# Interface mutations in a minibinder against ribosomal protein uL29

Target, large ribosomal subunit protein uL29 from Acidobacteriota: MKLEELKDTKKIREFSLDQLKHEEKELKDQLLKLRFQLVAGQITNHNIIKAYKKGLARVKTVIVEKERSGAQNGK

Starting minibinder, 85 residues: SEQSEKNLKFISKNARKLFRRLLRKYKSGELDEEQAQKKARRYIRFIRGLYRELKLPDSKFKALMRELSKKFPDFSSDFLEAIKQ

This is the structural model for those sequences.
């Protein structure tokens, strides 16, 4: 999922529950990678990390919404 | 869990890279001993923070510190101090 899509909850809701669970895992991995790069001094700007953190929070919110509504694997 | 084991493996790999890079800077003279030790402690705190945030076992953190102490003896005191915490 691209960073632009992560900023828009309407776009996130278009993904299936299974796709969103996959994207959640990929986002967590990407965040770990970025945090190591930051501590090592390979990047100095926290804005990219903040954007991915906010995106992950939106994805988690939509996952909970779909699970509460009894949403199936994106059907 | 599978995700926890993936996270442990990822952190271990990147921790080794982090200290390998730090050692190069110390041996090249880019960092003096005090600067290198300060960065080592900062990296250890960062790794501990990841373990806490990801709810990874403290025993695995301590095992990593023991491994790093053997691989990077120049920083062994910092790794061993972290085990006491």
């Amino acid at each position: 999922m691209k960073l632009e899509e992560l900023k828009d909850t309407k776009k996130i809701r278009e993904f299936s529950l299974d796709q969103l669970k996959h994207e959640e895992k990929e986002l967590k991995d990407q965040l770990l990678k970025l945090r190591f790069q930051l501590v090592a001094g390979q990047i100095t700007n926290h804005n990219i990390i903040k954007a991915y953190k906010k995106g992950l929070a939106r994805v988690k919110t939509v996952i909970v919404e779909k699970e509460r509504s009894g949403a199936q694997n994106g059907k | 869990s599978e995700q926890s084991e993936k996270n442990l493996k990822f952190i271990s790999k990147n921790a080794r890279k982090l200290f390998r890079r730090l050692l190069r800077k110390y041996k090249s003279g880019e960092l003096d001993e005090e600067q290198a030790q300060k960065k080592a402690r900062r990296y250890i705190r960062f790794i501990r923070g990841l373990y806490r945030e990801l709810k990874l076992p403290d025993s695995k953190f301590k095992a990593l510190m023991r491994e790093l102490s053997k691989k990077f003896p120049d920083f062994s005191s910092d790794f061993l101090e972290a085990i006491k915490q």

The site ran along a helical stretch of the target from K25 to A40, plus loop residue Q42. Hydrophobic L32, F36, V39 and A40 were bordered by K33 and R35, with charged K25, E26, K28 and D29 at one end. Binder helices 1 and 2 covered this surface, and binder K6 and E53 formed salt bridges with target D29 and R35, respectively.

Every structure and outcome described here was predicted by computation, not measured. Each step was compared with the baseline, the best design up to that point.

## Helix 1 along the hydrophobic patch

In step 1, F10->V/I11->M outperformed the starting design in silico and became the baseline. Binder F10 had lain against target L32, K33 and F36, whereas V10 met D29 and L32. M11 stayed on target F36, which binder I47 now also reached, and binder L50 shifted from target L32 to R35. Removing the ring may have made room for helix 2, but neither mutation was tested alone.

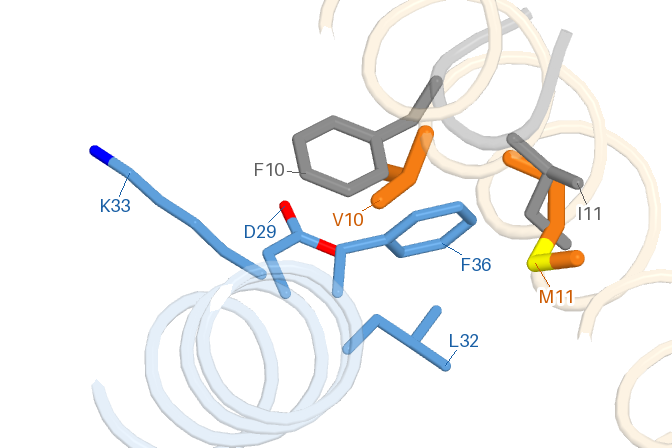
F10->V/I11->M, with old side chains in gray, new ones in orange and target D29, L32, K33 and F36 in blue. Throughout, dashed lines are the polar contacts of just the one model drawn; the text goes by what most predictions agree on, which may be fewer bonds.

Step 2, N14->V/R21->M, gave a large predicted loss and was discarded. V14 still touched target F36 and M21 still touched target Q42, but the arginine's hydrogen bond to the target A40 backbone disappeared, as did the contact of binder L50 with target R35. Either mutation could have been responsible.

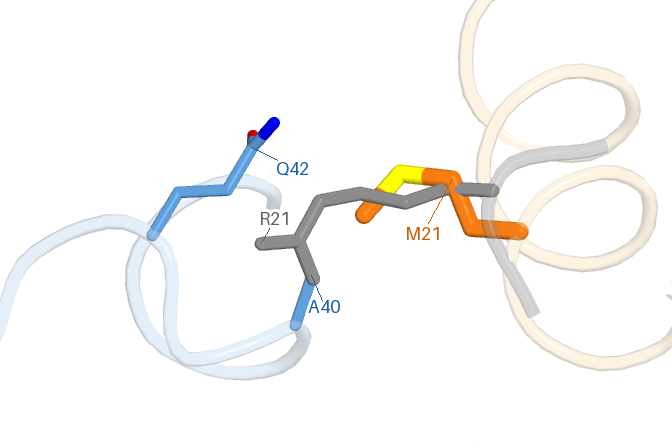
R21->M beside target A40 and Q42.

In step 3, R21->Y performed about the same in silico, and the baseline stood. Tyrosine gave up the backbone hydrogen bond but rested against target A40 and Q42. That bond therefore seemed dispensable, at least when a ring supplied packing in its place.

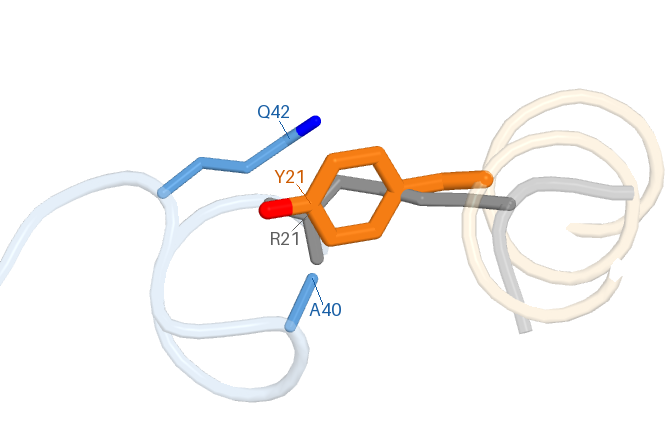
R21->Y with target A40 and Q42.

Step 4, A15->S, made no appreciable difference to the prediction and was not kept. Both small side chains only grazed target F36, and an added contact between binder L50 and target L32 brought no evident benefit.

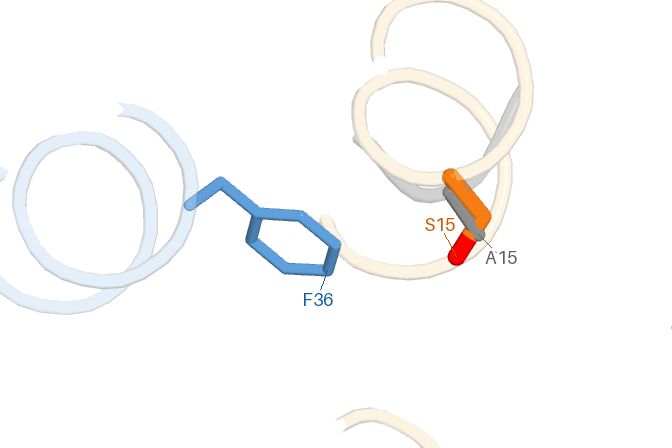
A15->S near target F36.

## The rim near target K28 and V39

In step 5, Q3->D/R42->K was about as likely to bind as the baseline, by the model, and was set aside. Before and after, binder position 3 lay at the fringe of target K28 and position 42 at the fringe of target V39, so there was probably little to disturb.

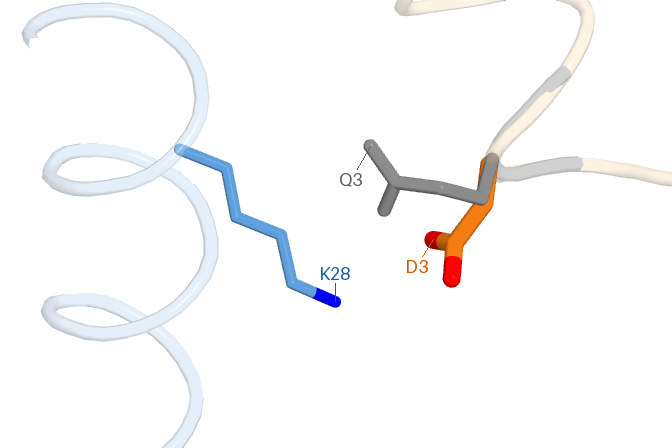
Q3->D near target K28.

Step 6, Q3->E, came out level in silico and was not adopted. Glutamate, longer than aspartate, formed a salt bridge with target K28. Such pairs at an interface rim often contribute little because water competes for both charges, which may have applied here.

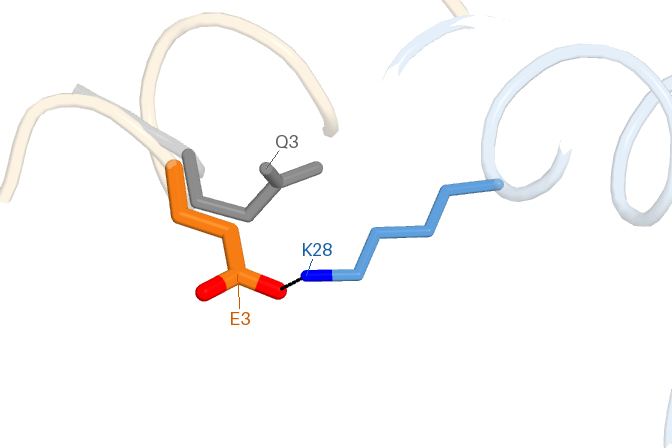
Q3->E with target K28.

## The two helices around target F36 and its flanks

In step 7, F46->D/L50->F was far less likely to bind, by the model, and was rejected. Binder F46 had covered target R35, F36 and V39, with binder L50 also meeting the first two. The variant could not be placed reliably. A carboxylate facing a hydrophobic patch was a plausible cause, although the added bulk at position 50 could have contributed.

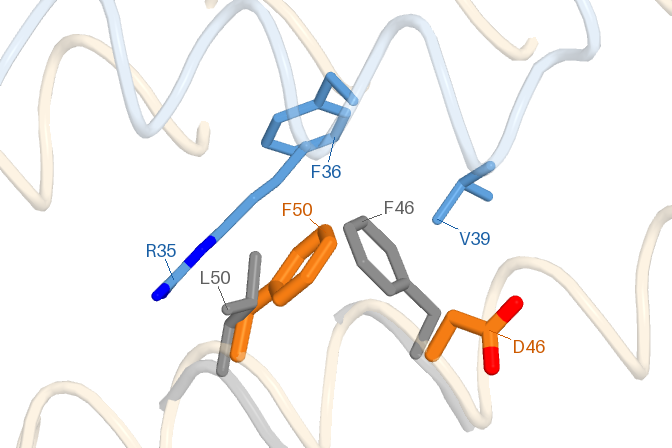
F46->D/L50->F with target R35, F36 and V39.

Step 8, V10->A, was neutral in silico, and valine stayed. Alanine scarcely reached target D29 and L32, both of which valine had contacted. Target L32 gained binder M11 as a partner and lost binder L54, suggesting that neighbours could adjust around a small residue here.

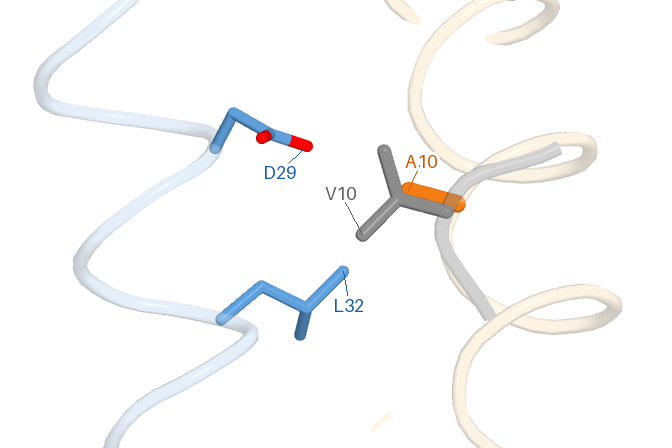
V10->A beside target D29 and L32.

In step 9, binder K25->I produced neither a predicted gain nor a loss and was dropped. The lysine had only brushed target A40, and isoleucine made no consistent contact, as expected of a position outside the main interface.

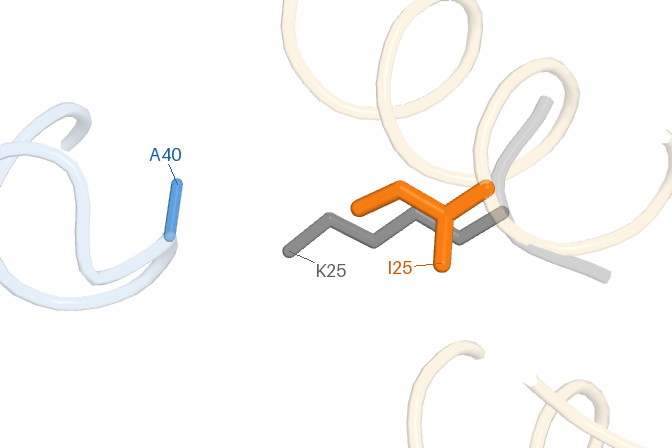
Binder K25->I near target A40.

Step 10, E2->P/L50->W, underperformed in silico and was not kept. Proline lost the glutamate's marginal contact with target K25. W50 met target L32 and R35 instead of R35 and F36, binder M11 picked up target L32, and the salt bridge from binder E53 to target R35 broke. The indole may have crowded that pair, though an effect of proline on helix 1 could not be excluded.

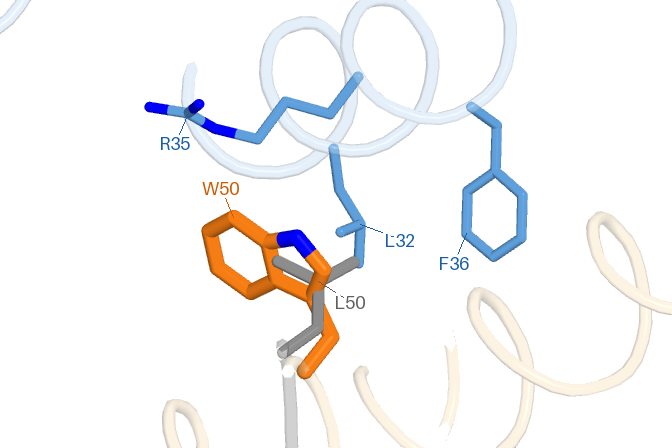
L50->W among target L32, R35 and F36.

In step 11, I47->K caused a large predicted loss and was rejected. Isoleucine had sat against target F36, and with lysine the model found no dependable arrangement of the complex. Burying a charge beside the ring was probably too costly.

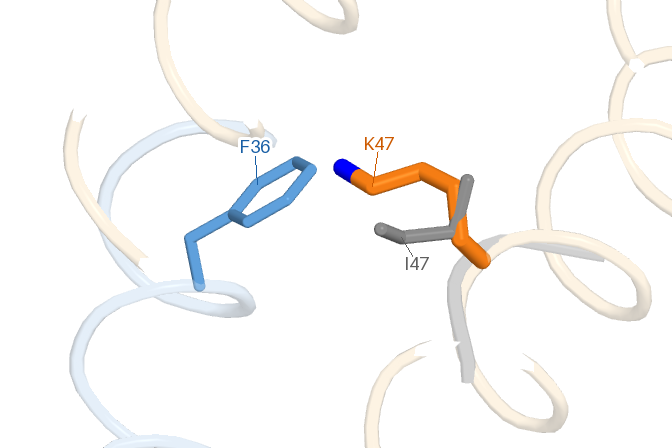
I47->K near target F36, with the variant laid onto the earlier design's pose.

Step 12, F46->Y, left the design less likely to bind, by the model, so phenylalanine remained. Tyrosine kept contact with target R35 and V39 and donated a hydrogen bond to the R35 backbone, but no longer engaged target F36. The new bond apparently did not repay the lost aromatic packing.

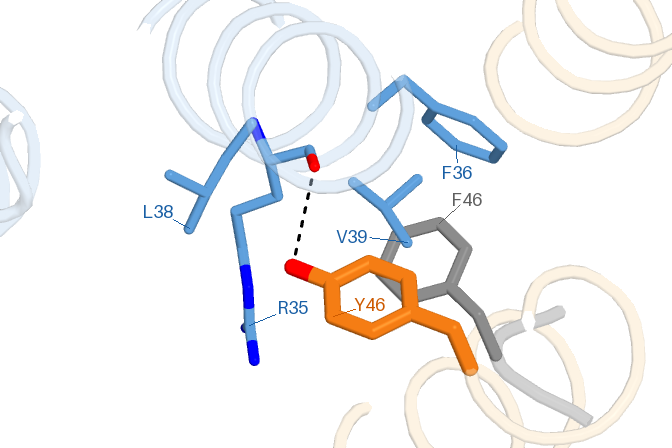
F46->Y with target R35, F36, L38 and V39.

In step 13, I47->F underperformed in silico and was discarded. The ring still touched target F36, but binder I47's replacement reshuffled other contacts: L18 lost target F36, R21 lost target Q42, V10 moved from target L32 to F36, and L50 gained target L32. Together with the lysine result, this suggested that position 47 needed both hydrophobicity and moderate size.

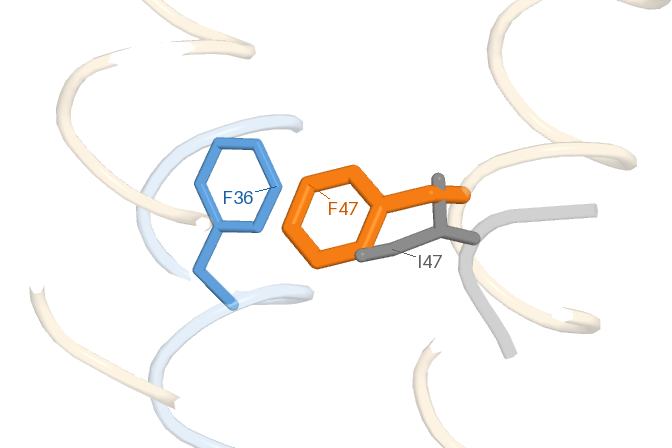
I47->F beside target F36.

## The middle of helix 1

Step 14, M11->I/N14->Q/L18->I, yielded a predicted gain and became the baseline. The restored I11 stayed on target F36, the longer Q14 reached target K33 as well as F36, and I18 kept target F36 and A40 while releasing V39. Binder L50 moved from target R35 to L32, which binder L54 no longer touched. The set may have fitted more closely around target F36, but no single mutation could be credited.

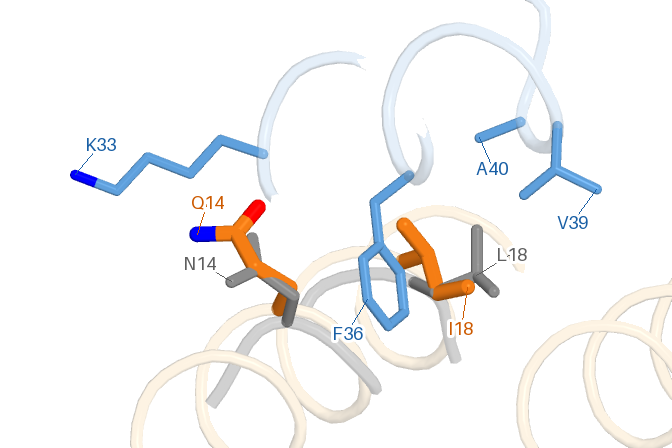
N14->Q/L18->I with target K33, F36, V39 and A40.

In step 15, A15->S on this new baseline left the prediction essentially unchanged and was not retained. Serine, like alanine, remained at the very edge of target F36, with no apparent role for its hydroxyl.

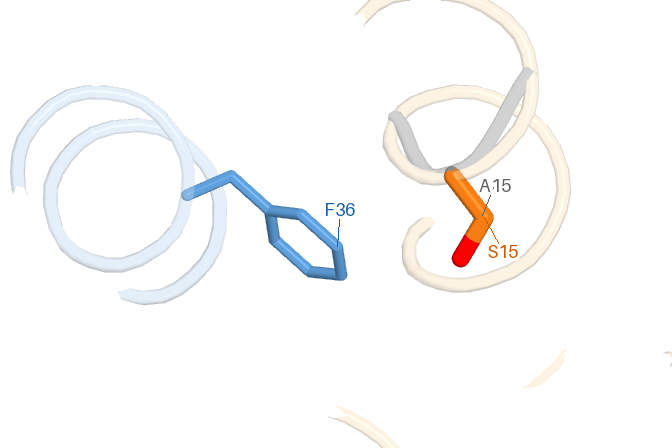
A15->S beside target F36.

Step 16, Q14->E/K55->R, roughly matched the baseline in silico and did not replace it. E14 kept the contacts with target K33 and F36 without forming a salt bridge, so reach may have mattered more than charge. Binder loop position 55 had no lasting contact with the target in either form.

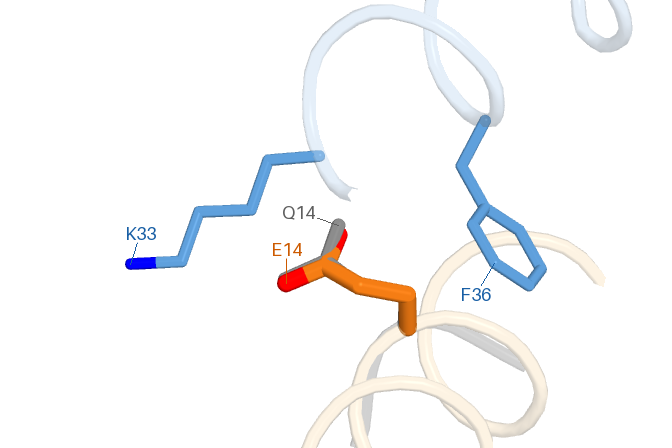
Q14->E with target K33 and F36.

## The charged border and adjoining core

In step 17, K6->R made the design more likely to bind, by the model, and was carried forward. Lysine had paired only with target D29. Arginine preserved that salt bridge, added one to target E26 and lay against target K25. Its broad guanidinium group probably suited the neighbouring carboxylates better than a single amine did.

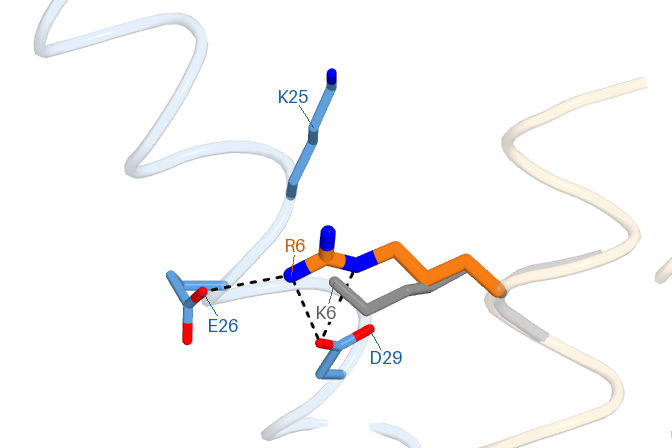
K6->R with target K25, E26 and D29.

Step 18, A15->F, resulted in a predicted loss, and alanine stayed. Phenylalanine turned a glancing contact with target F36 into a full one, but binder I11 lost target L32. Since serine had been tolerated, the likely problem was bulk disturbing the nearby packing.

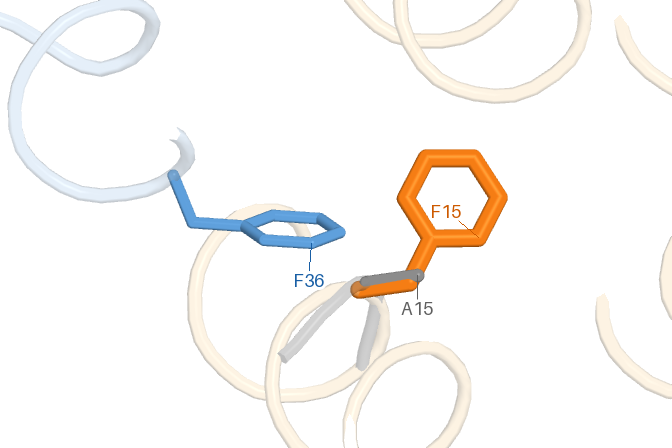
A15->F next to target F36.

In step 19, R6->N/I11->L/E53->M underperformed by a wide margin in silico and was rejected. N6 offered only a hydrogen bond to target D29 in place of the salt bridges to E26 and D29, and M53 hardly reached target R35. Binder positions 7, 11 and 50 all lost target L32, although L11 kept target F36, and binder I18 lost target A40. Charge pairing and packing deteriorated together, so their effects could not be separated.

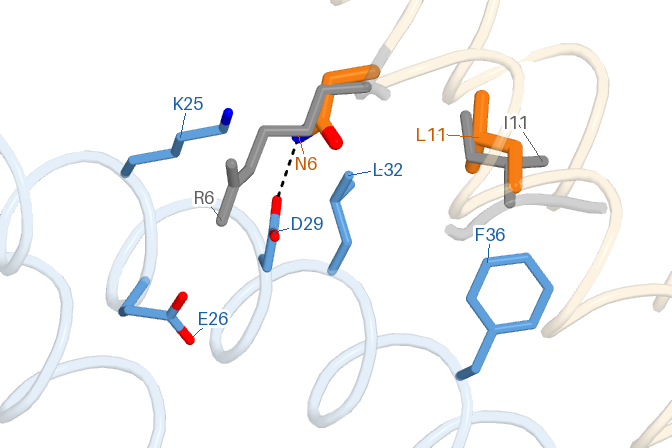
R6->N/I11->L with target K25, E26, D29, L32 and F36.

## The whole interface

The best design was the baseline set in step 17, which carried K6->R/F10->V/N14->Q/L18->I and far outperformed the starting design in silico. Its interface was predicted with confidence.

Final sequence: SEQSERNLKVISKQARKIFRRLLRKYKSGELDEEQAQKKARRYIRFIRGLYRELKLPDSKFKALMRELSKKFPDFSSDFLEAIKQ

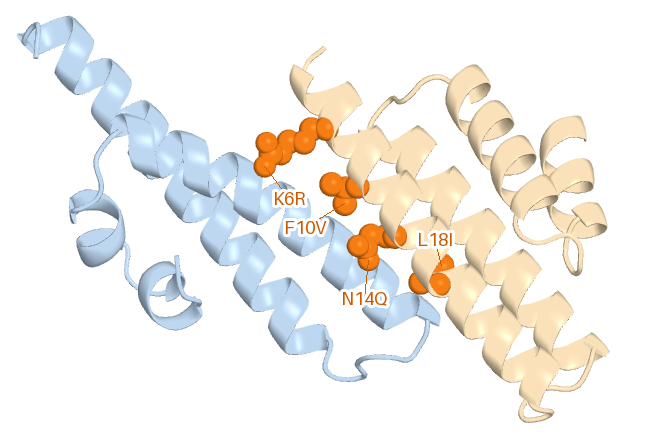
The final complex, with the target in pale blue, the binder in pale orange and side chains that differ from the start as orange spheres.

The predictions favored a snug, mostly hydrophobic enclosure of target F36, built from binder I11, Q14 and I18 on helix 1 and F46, I47 and L50 on helix 2. Phenylalanine was preferred to tyrosine at binder position 46, and a medium aliphatic residue to a ring or a charge at 47. Small side chains suited positions 10 and 15, while glutamine or glutamate served at 14. Binder Y43 covered target V39 and A40, and arginine or tyrosine at position 21 met target A40 and Q42.

Around this core, the predictions favored arginine at binder position 6 to span target E26 and D29. They were also consistent with keeping binder E53 opposite target R35, although it was never mutated alone. Extra charge pairing at the rim offered no predicted benefit. The changes to avoid were charges in the helix 2 core, aromatic bulk at positions 15 and 47 and possibly 50, and new polar bonds made at the expense of packing against target F36.